# Editing a minibinder against a Bacteroidota heme oxygenase

The starting design is a helical, 74-residue minibinder that rests mainly on its third helix, with support from helix 1 and a loop. Its target is a heme oxygenase from Bacteroidota. Every structure and outcome here is computed, and none comes from measurement.

Target sequence: MISSIIKDATMPAHKKLEKQVILKLKAIRSNEDYSALLKNFNDYFDAVEKAIAPYINPEVLADYGQRRNSAYIKRDITELGGDPIPAASVEVPEIQNSLDAMAALYVMEGSIMGGKIIVQMLAKAGITKGVSFFSGYGEDTGRLWGTFIKALDRTGTNEEDEKRAVKIANDTFNCFAKVF

Starting binder: MKKYTDEELEKYLDAMIEGKIIDSLSKEDVKALFSNMIEKWNSQILLQFLKEYLEENGLKEKYSDAYNLVVNAQ

Residues belong to the binder unless marked as the target's. Ile45, Leu46 and Phe49 gather around target Ile117, while Ser43 and Gln44 hydrogen-bond to target Glu18. Asp14, Glu52 and Glu56 form salt bridges with target Lys116, Lys26 and Lys124, respectively. Each mutant is built on the running best, initially this design.

## The front of helix 3

Introduced into the running best, Gln44→Met produces no net change in predicted binding. Like glutamine, methionine lies along target Lys15, Glu18 and Lys19 and keeps the backbone hydrogen bond to that glutamate. The side-chain amide therefore seems dispensable, and Gln44 stays for now.

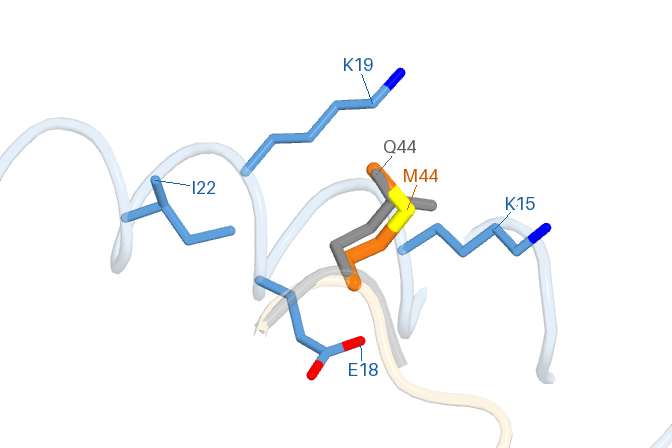
Gln44→Met beside target Lys15, Glu18, Lys19 and Ile22, with the old side chain gray, the new one orange and target residues blue. Dashes in these pictures mark polar contacts in a single prediction; a bond that most other predictions lack is treated as absent in the text.

The Ile45→Ala + Phe49→Trp mutant is predicted to perform far worse than the running best. Isoleucine reaches target Ile22, Ile117 and Ile118, whereas alanine keeps only target Ile117. Tryptophan gains no new partner, and Ser43 loses its hydrogen bond. Thinner hydrophobic packing is a likely cause, though the edits aren't tested separately.

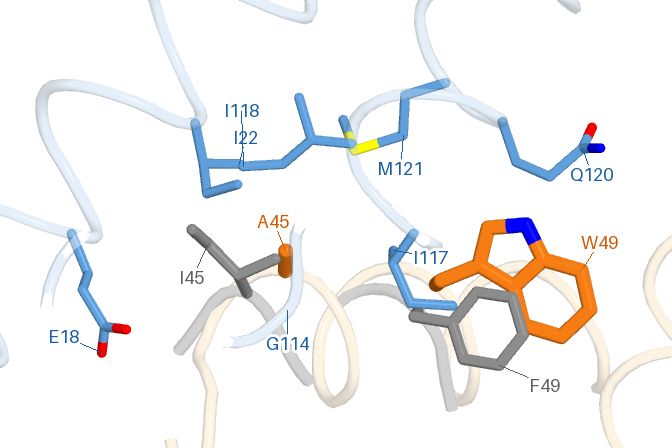
Ile45→Ala + Phe49→Trp with target Ile22, Ile117 and Ile118.

## The polar rim and its neighbors

Set against the running best, Glu39→Thr + Glu52→His is a weaker binder in the model. Position 39 only grazes target Lys7 either way. Histidine, being mostly neutral, gives up the salt bridge to target Lys26, which plausibly explains the drop.

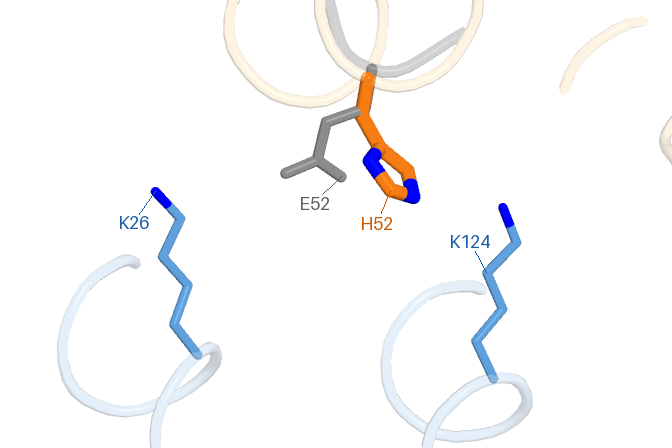
Glu52→His with target Lys26 and Lys124.

Under Glu39→Gln + Lys40→Arg + Glu56→Leu, predicted affinity goes down sharply. Gln39 gains a backbone hydrogen bond to target Lys7, while Arg40 finds no lasting partner. Leucine cannot replace the Glu56 salt bridge to target Lys124, again suggesting that acids matter along this rim.

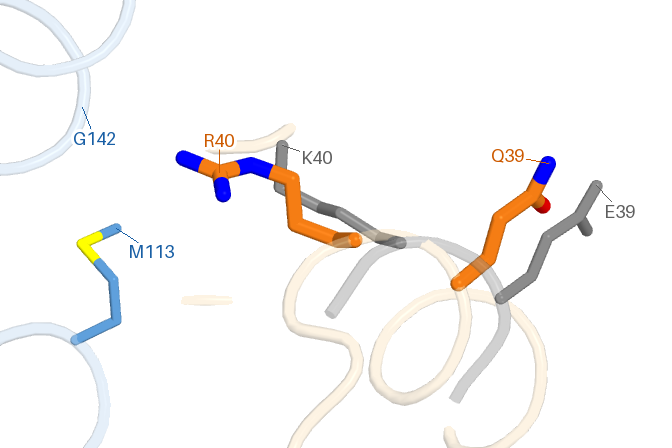
Lys40→Arg + Glu39→Gln with target Met113 and Gly142.

For Leu13→Phe + Ser43→Asn + Glu56→Gln, computed affinity is far lower than the running best's. The model cannot place this mutant reliably, so its contacts are unknown. The edits enlarge a residue near target Lys116, alter the serine that bonds to target Glu18 and neutralize the partner of target Lys124. Any of these could contribute.

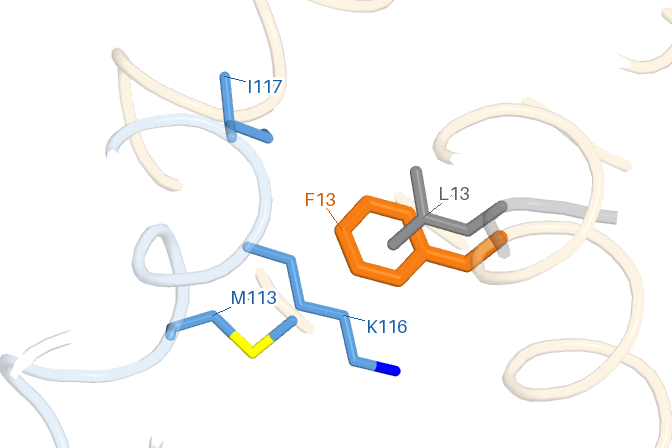
Leu13→Phe with target Met113, Lys116 and Ile117.

## Helix 3 and the loops

Adding Tyr12→Phe + Gln44→Glu + Ser64→Gln leaves predicted binding about the same. Glu44 keeps glutamine's contacts and adds a salt bridge to target Lys15. Asn42 also bonds to that lysine, while Gln74 lets go of it. Positions 12 and 64 stay off the interface. The new charge pair brings no net gain in this combination, and the edits are dropped.

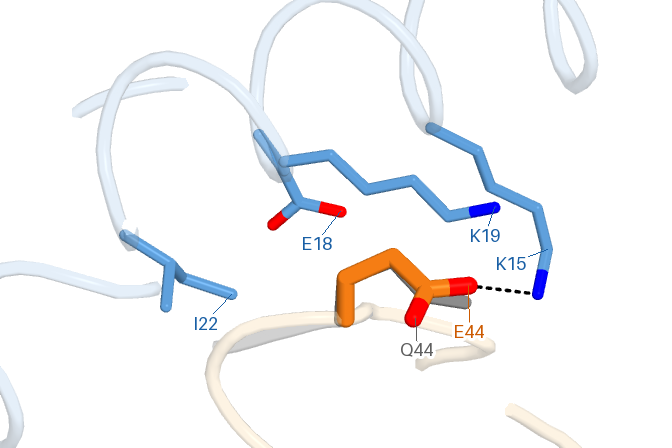
Gln44→Glu among target Lys15, Glu18, Lys19 and Ile22.

The Ser43→Ala + Leu46→Ile + Glu52→Gln mutant fares far worse than the running best in the prediction. No trustworthy binding arrangement emerges. Removing the hydroxyl facing target Glu18 and the charge facing target Lys26 may both hurt, as may reshaping the side chain beside target Ile117.

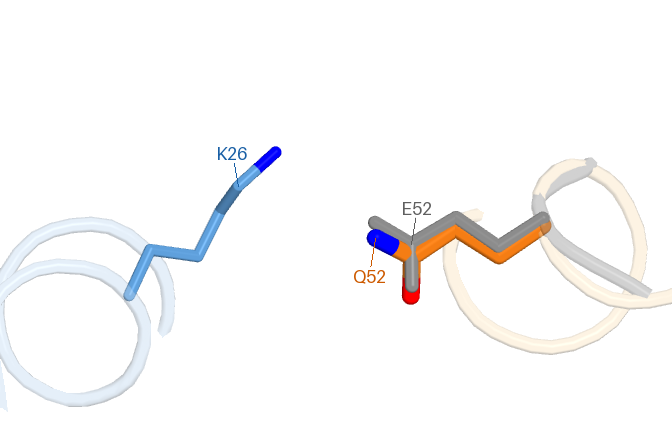
Glu52→Gln near target Lys26, with the mutant laid onto the earlier design's pose.

Ile21→Pro + Gln44→Glu is predicted to be a stronger binder and becomes the running best. Glu44 again pairs with target Lys15, and Asn42 again replaces Gln74 in hydrogen bonding there. Pro21 makes no lasting target contact, but it might stiffen its loop. Since Glu44 also appears in a mutant with no gain, it can't take the credit alone.

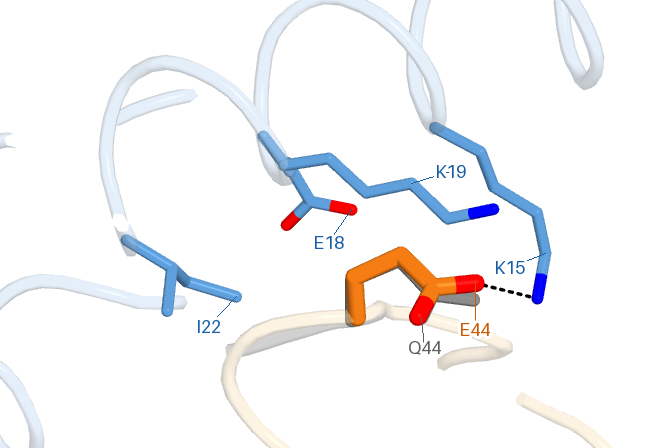
Gln44→Glu alongside target Lys15, Glu18, Lys19 and Ile22.

## The hydrophobic center

Under Ser43→Ala + Leu46→Val + Phe49→Tyr, modelled affinity falls steeply. Val46 and Tyr49 still meet target Ile117, but Ala43 trades the hydrogen bond with target Glu18 for contact with target Met113. Elsewhere, Asn42 loses target Lys15, Ile45 loses target Ile118 and Glu56 loses target Lys124. Small changes here appear to unsettle the wider interface.

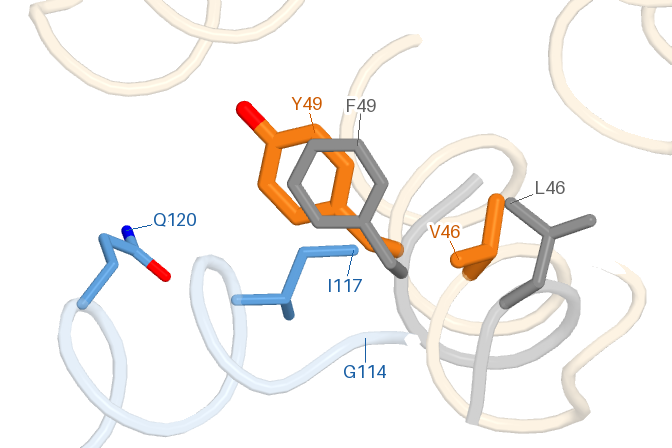
Phe49→Tyr + Leu46→Val with target Gly114, Ile117 and Gln120.

With Lys40→Tyr + Glu44→Trp + Phe49→Met, expected affinity is far below the running best's. Tryptophan extends to target Ile22 but forfeits the salt bridge to target Lys15. Met49 still touches target Ile117, perhaps less snugly than a rigid ring, and Tyr40 remains peripheral. The extra reach doesn't seem to repay what is lost.

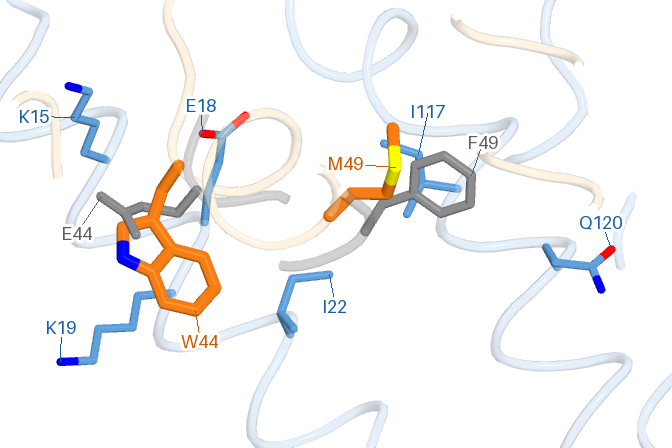
Glu44→Trp + Phe49→Met with target Lys15, Glu18, Lys19, Ile22, Ile117 and Gln120.

## Helix 1 and the start of helix 3

Introduced alone, Glu10→Lys produces a gain in predicted binding and is carried forward. Glutamate has no steady partner on the target, and lysine sits near target Lys116, where like charges should repel. The contacts don't explain this result.

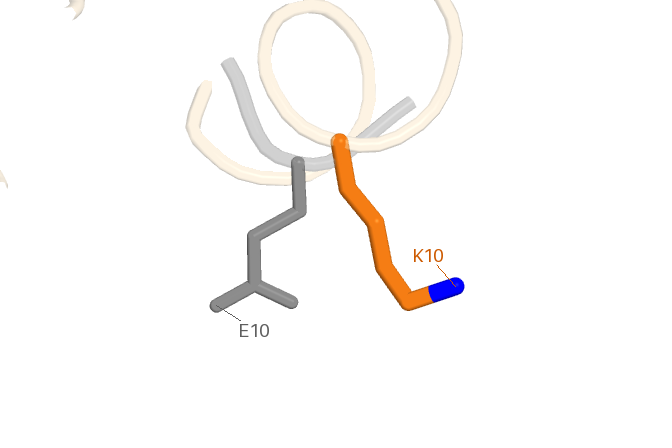
Glu10→Lys, with no target residue close enough to be drawn.

Asp14→Lys + Glu44→Phe is expected to perform far worse than the running best. The salt bridges to target Lys116 and Lys15 both disappear, and Phe44 only brushes target Glu18. The binder shifts, and Ser43 loses its hydrogen bond. These acids probably help hold it in register.

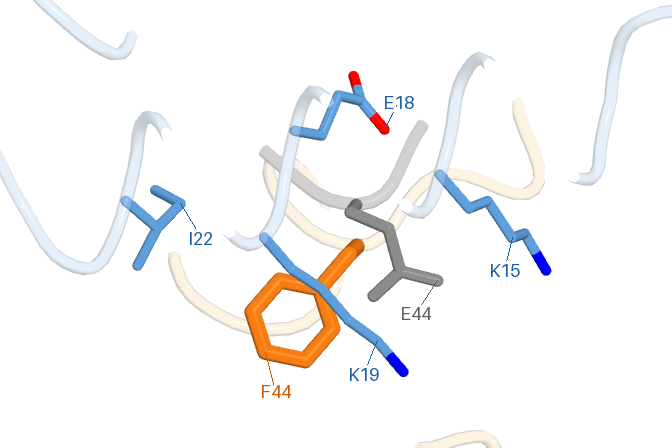
Glu44→Phe with target Lys15, Glu18, Lys19 and Ile22.

Ser43→Asp + Ile45→Phe + Glu52→Asp is a much weaker binder by prediction. The binder again shifts. Asp43 leaves target Glu18, possibly repelled by its charge, and Asp52 makes only glancing contact with target Lys26. Phe45 reaches target Val21 as well as the target's isoleucines, but its bulk may help displace the helix.

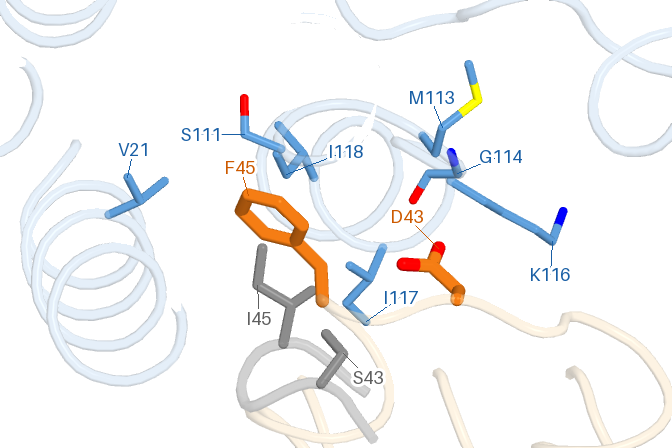
Ile45→Phe + Ser43→Asp with target Val21, Met113, Gly114, Lys116, Ile117 and Ile118.

## Around the target's Lys26 and Lys116

Under Lys40→Leu + Gln48→Glu + Glu52→Asp, predicted affinity goes up, and all three edits join the running best. Glu48 keeps glutamine's contact with target Ile22 and adds a salt bridge to target Lys26. Asp52 also pairs with that lysine, so the shorter acid can work in this setting. Leu40 only skims target Lys7. The added charge pairing is a plausible, though unisolated, source of the gain.

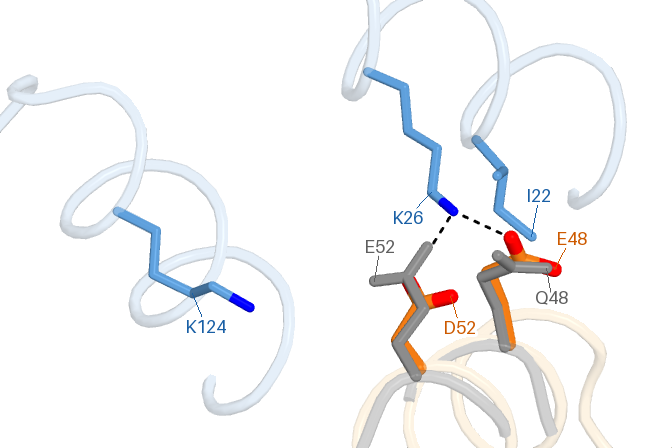
Gln48→Glu + Glu52→Asp with target Ile22, Lys26 and Lys124.

For Ile17→Leu + Asp52→Phe, computed affinity is much lower than the running best's. Leucine keeps target Lys116 and Ile117 but loses target Gln120. Phe52 leans on target Lys124 and abandons the salt bridge with target Lys26, which now has the like-charged Lys51 nearby. Glu44 loses its salt bridge too. Poorer charge matching may be responsible.

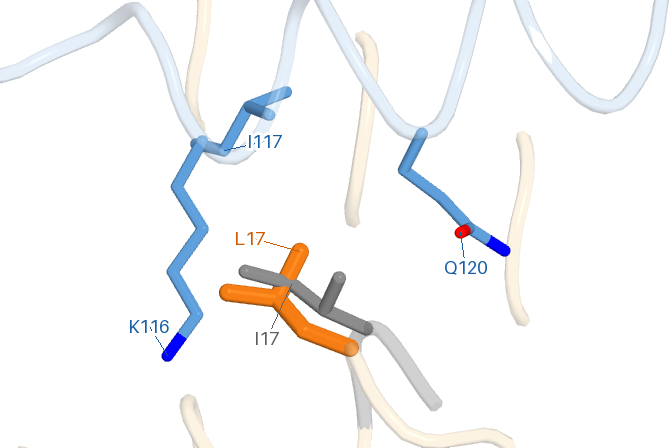
Ile17→Leu with target Lys116, Ile117 and Gln120.

Adding Lys10→Ala + Asp14→Ser + Leu46→Ile produces a large loss in predicted binding. Ala10 has no target contact, and Ser14 cannot keep the salt bridge to target Lys116. The binder's own Glu18 takes over that pairing, and Ile46 sits more firmly against target Ile117, yet these apparently fail to compensate.

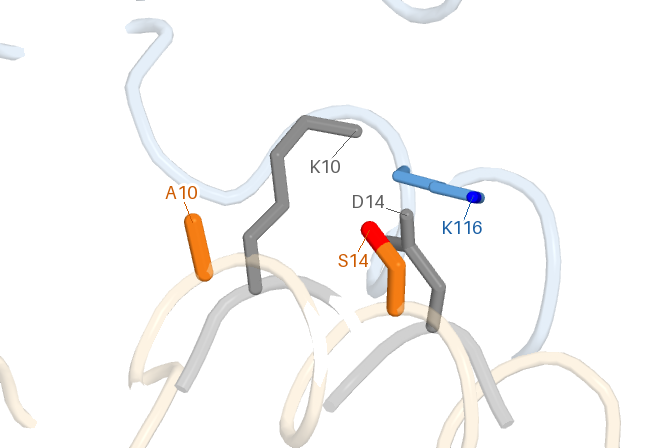
Asp14→Ser + Lys10→Ala near target Lys116.

## What the target wants

The overall best carries Glu10→Lys + Ile21→Pro + Lys40→Leu + Gln44→Glu + Gln48→Glu + Glu52→Asp. It is predicted to bind far better than the start, with a confidently modelled interface.

Final binder: MKKYTDEELKKYLDAMIEGKPIDSLSKEDVKALFSNMIELWNSEILLEFLKDYLEENGLKEKYSDAYNLVVNAQ

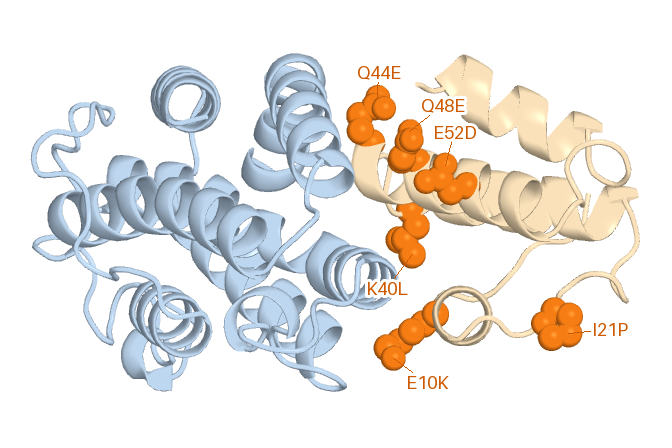
The whole final complex, with the target pale blue, the binder pale orange and side chains that differ from the start as orange spheres.

The predictions favor a hydrophobic center ringed by acids. Ile45 spans target Ile22, Ile117 and Ile118, supported by Phe49 and Ile17 at target Ile117 and Trp41 at target Met113. The small, polar Ser43 bonds to target Glu18, while Asn42 and the Ala73 backbone bond to target Lys15. Around them, Asp14 pairs with target Lys116, Glu44 with target Lys15, Glu48 and Asp52 with target Lys26, and Glu56 with target Lys124. Lys10 is also favored, for unclear reasons.

The predictions argue against removing the acids at 14, 52 or 56, replacing Ser43, putting an aromatic ring at 44, or reshaping Ile45, Leu46 or Phe49. Those warnings all come from combined edits, so they are firmer as a pattern than for any single residue.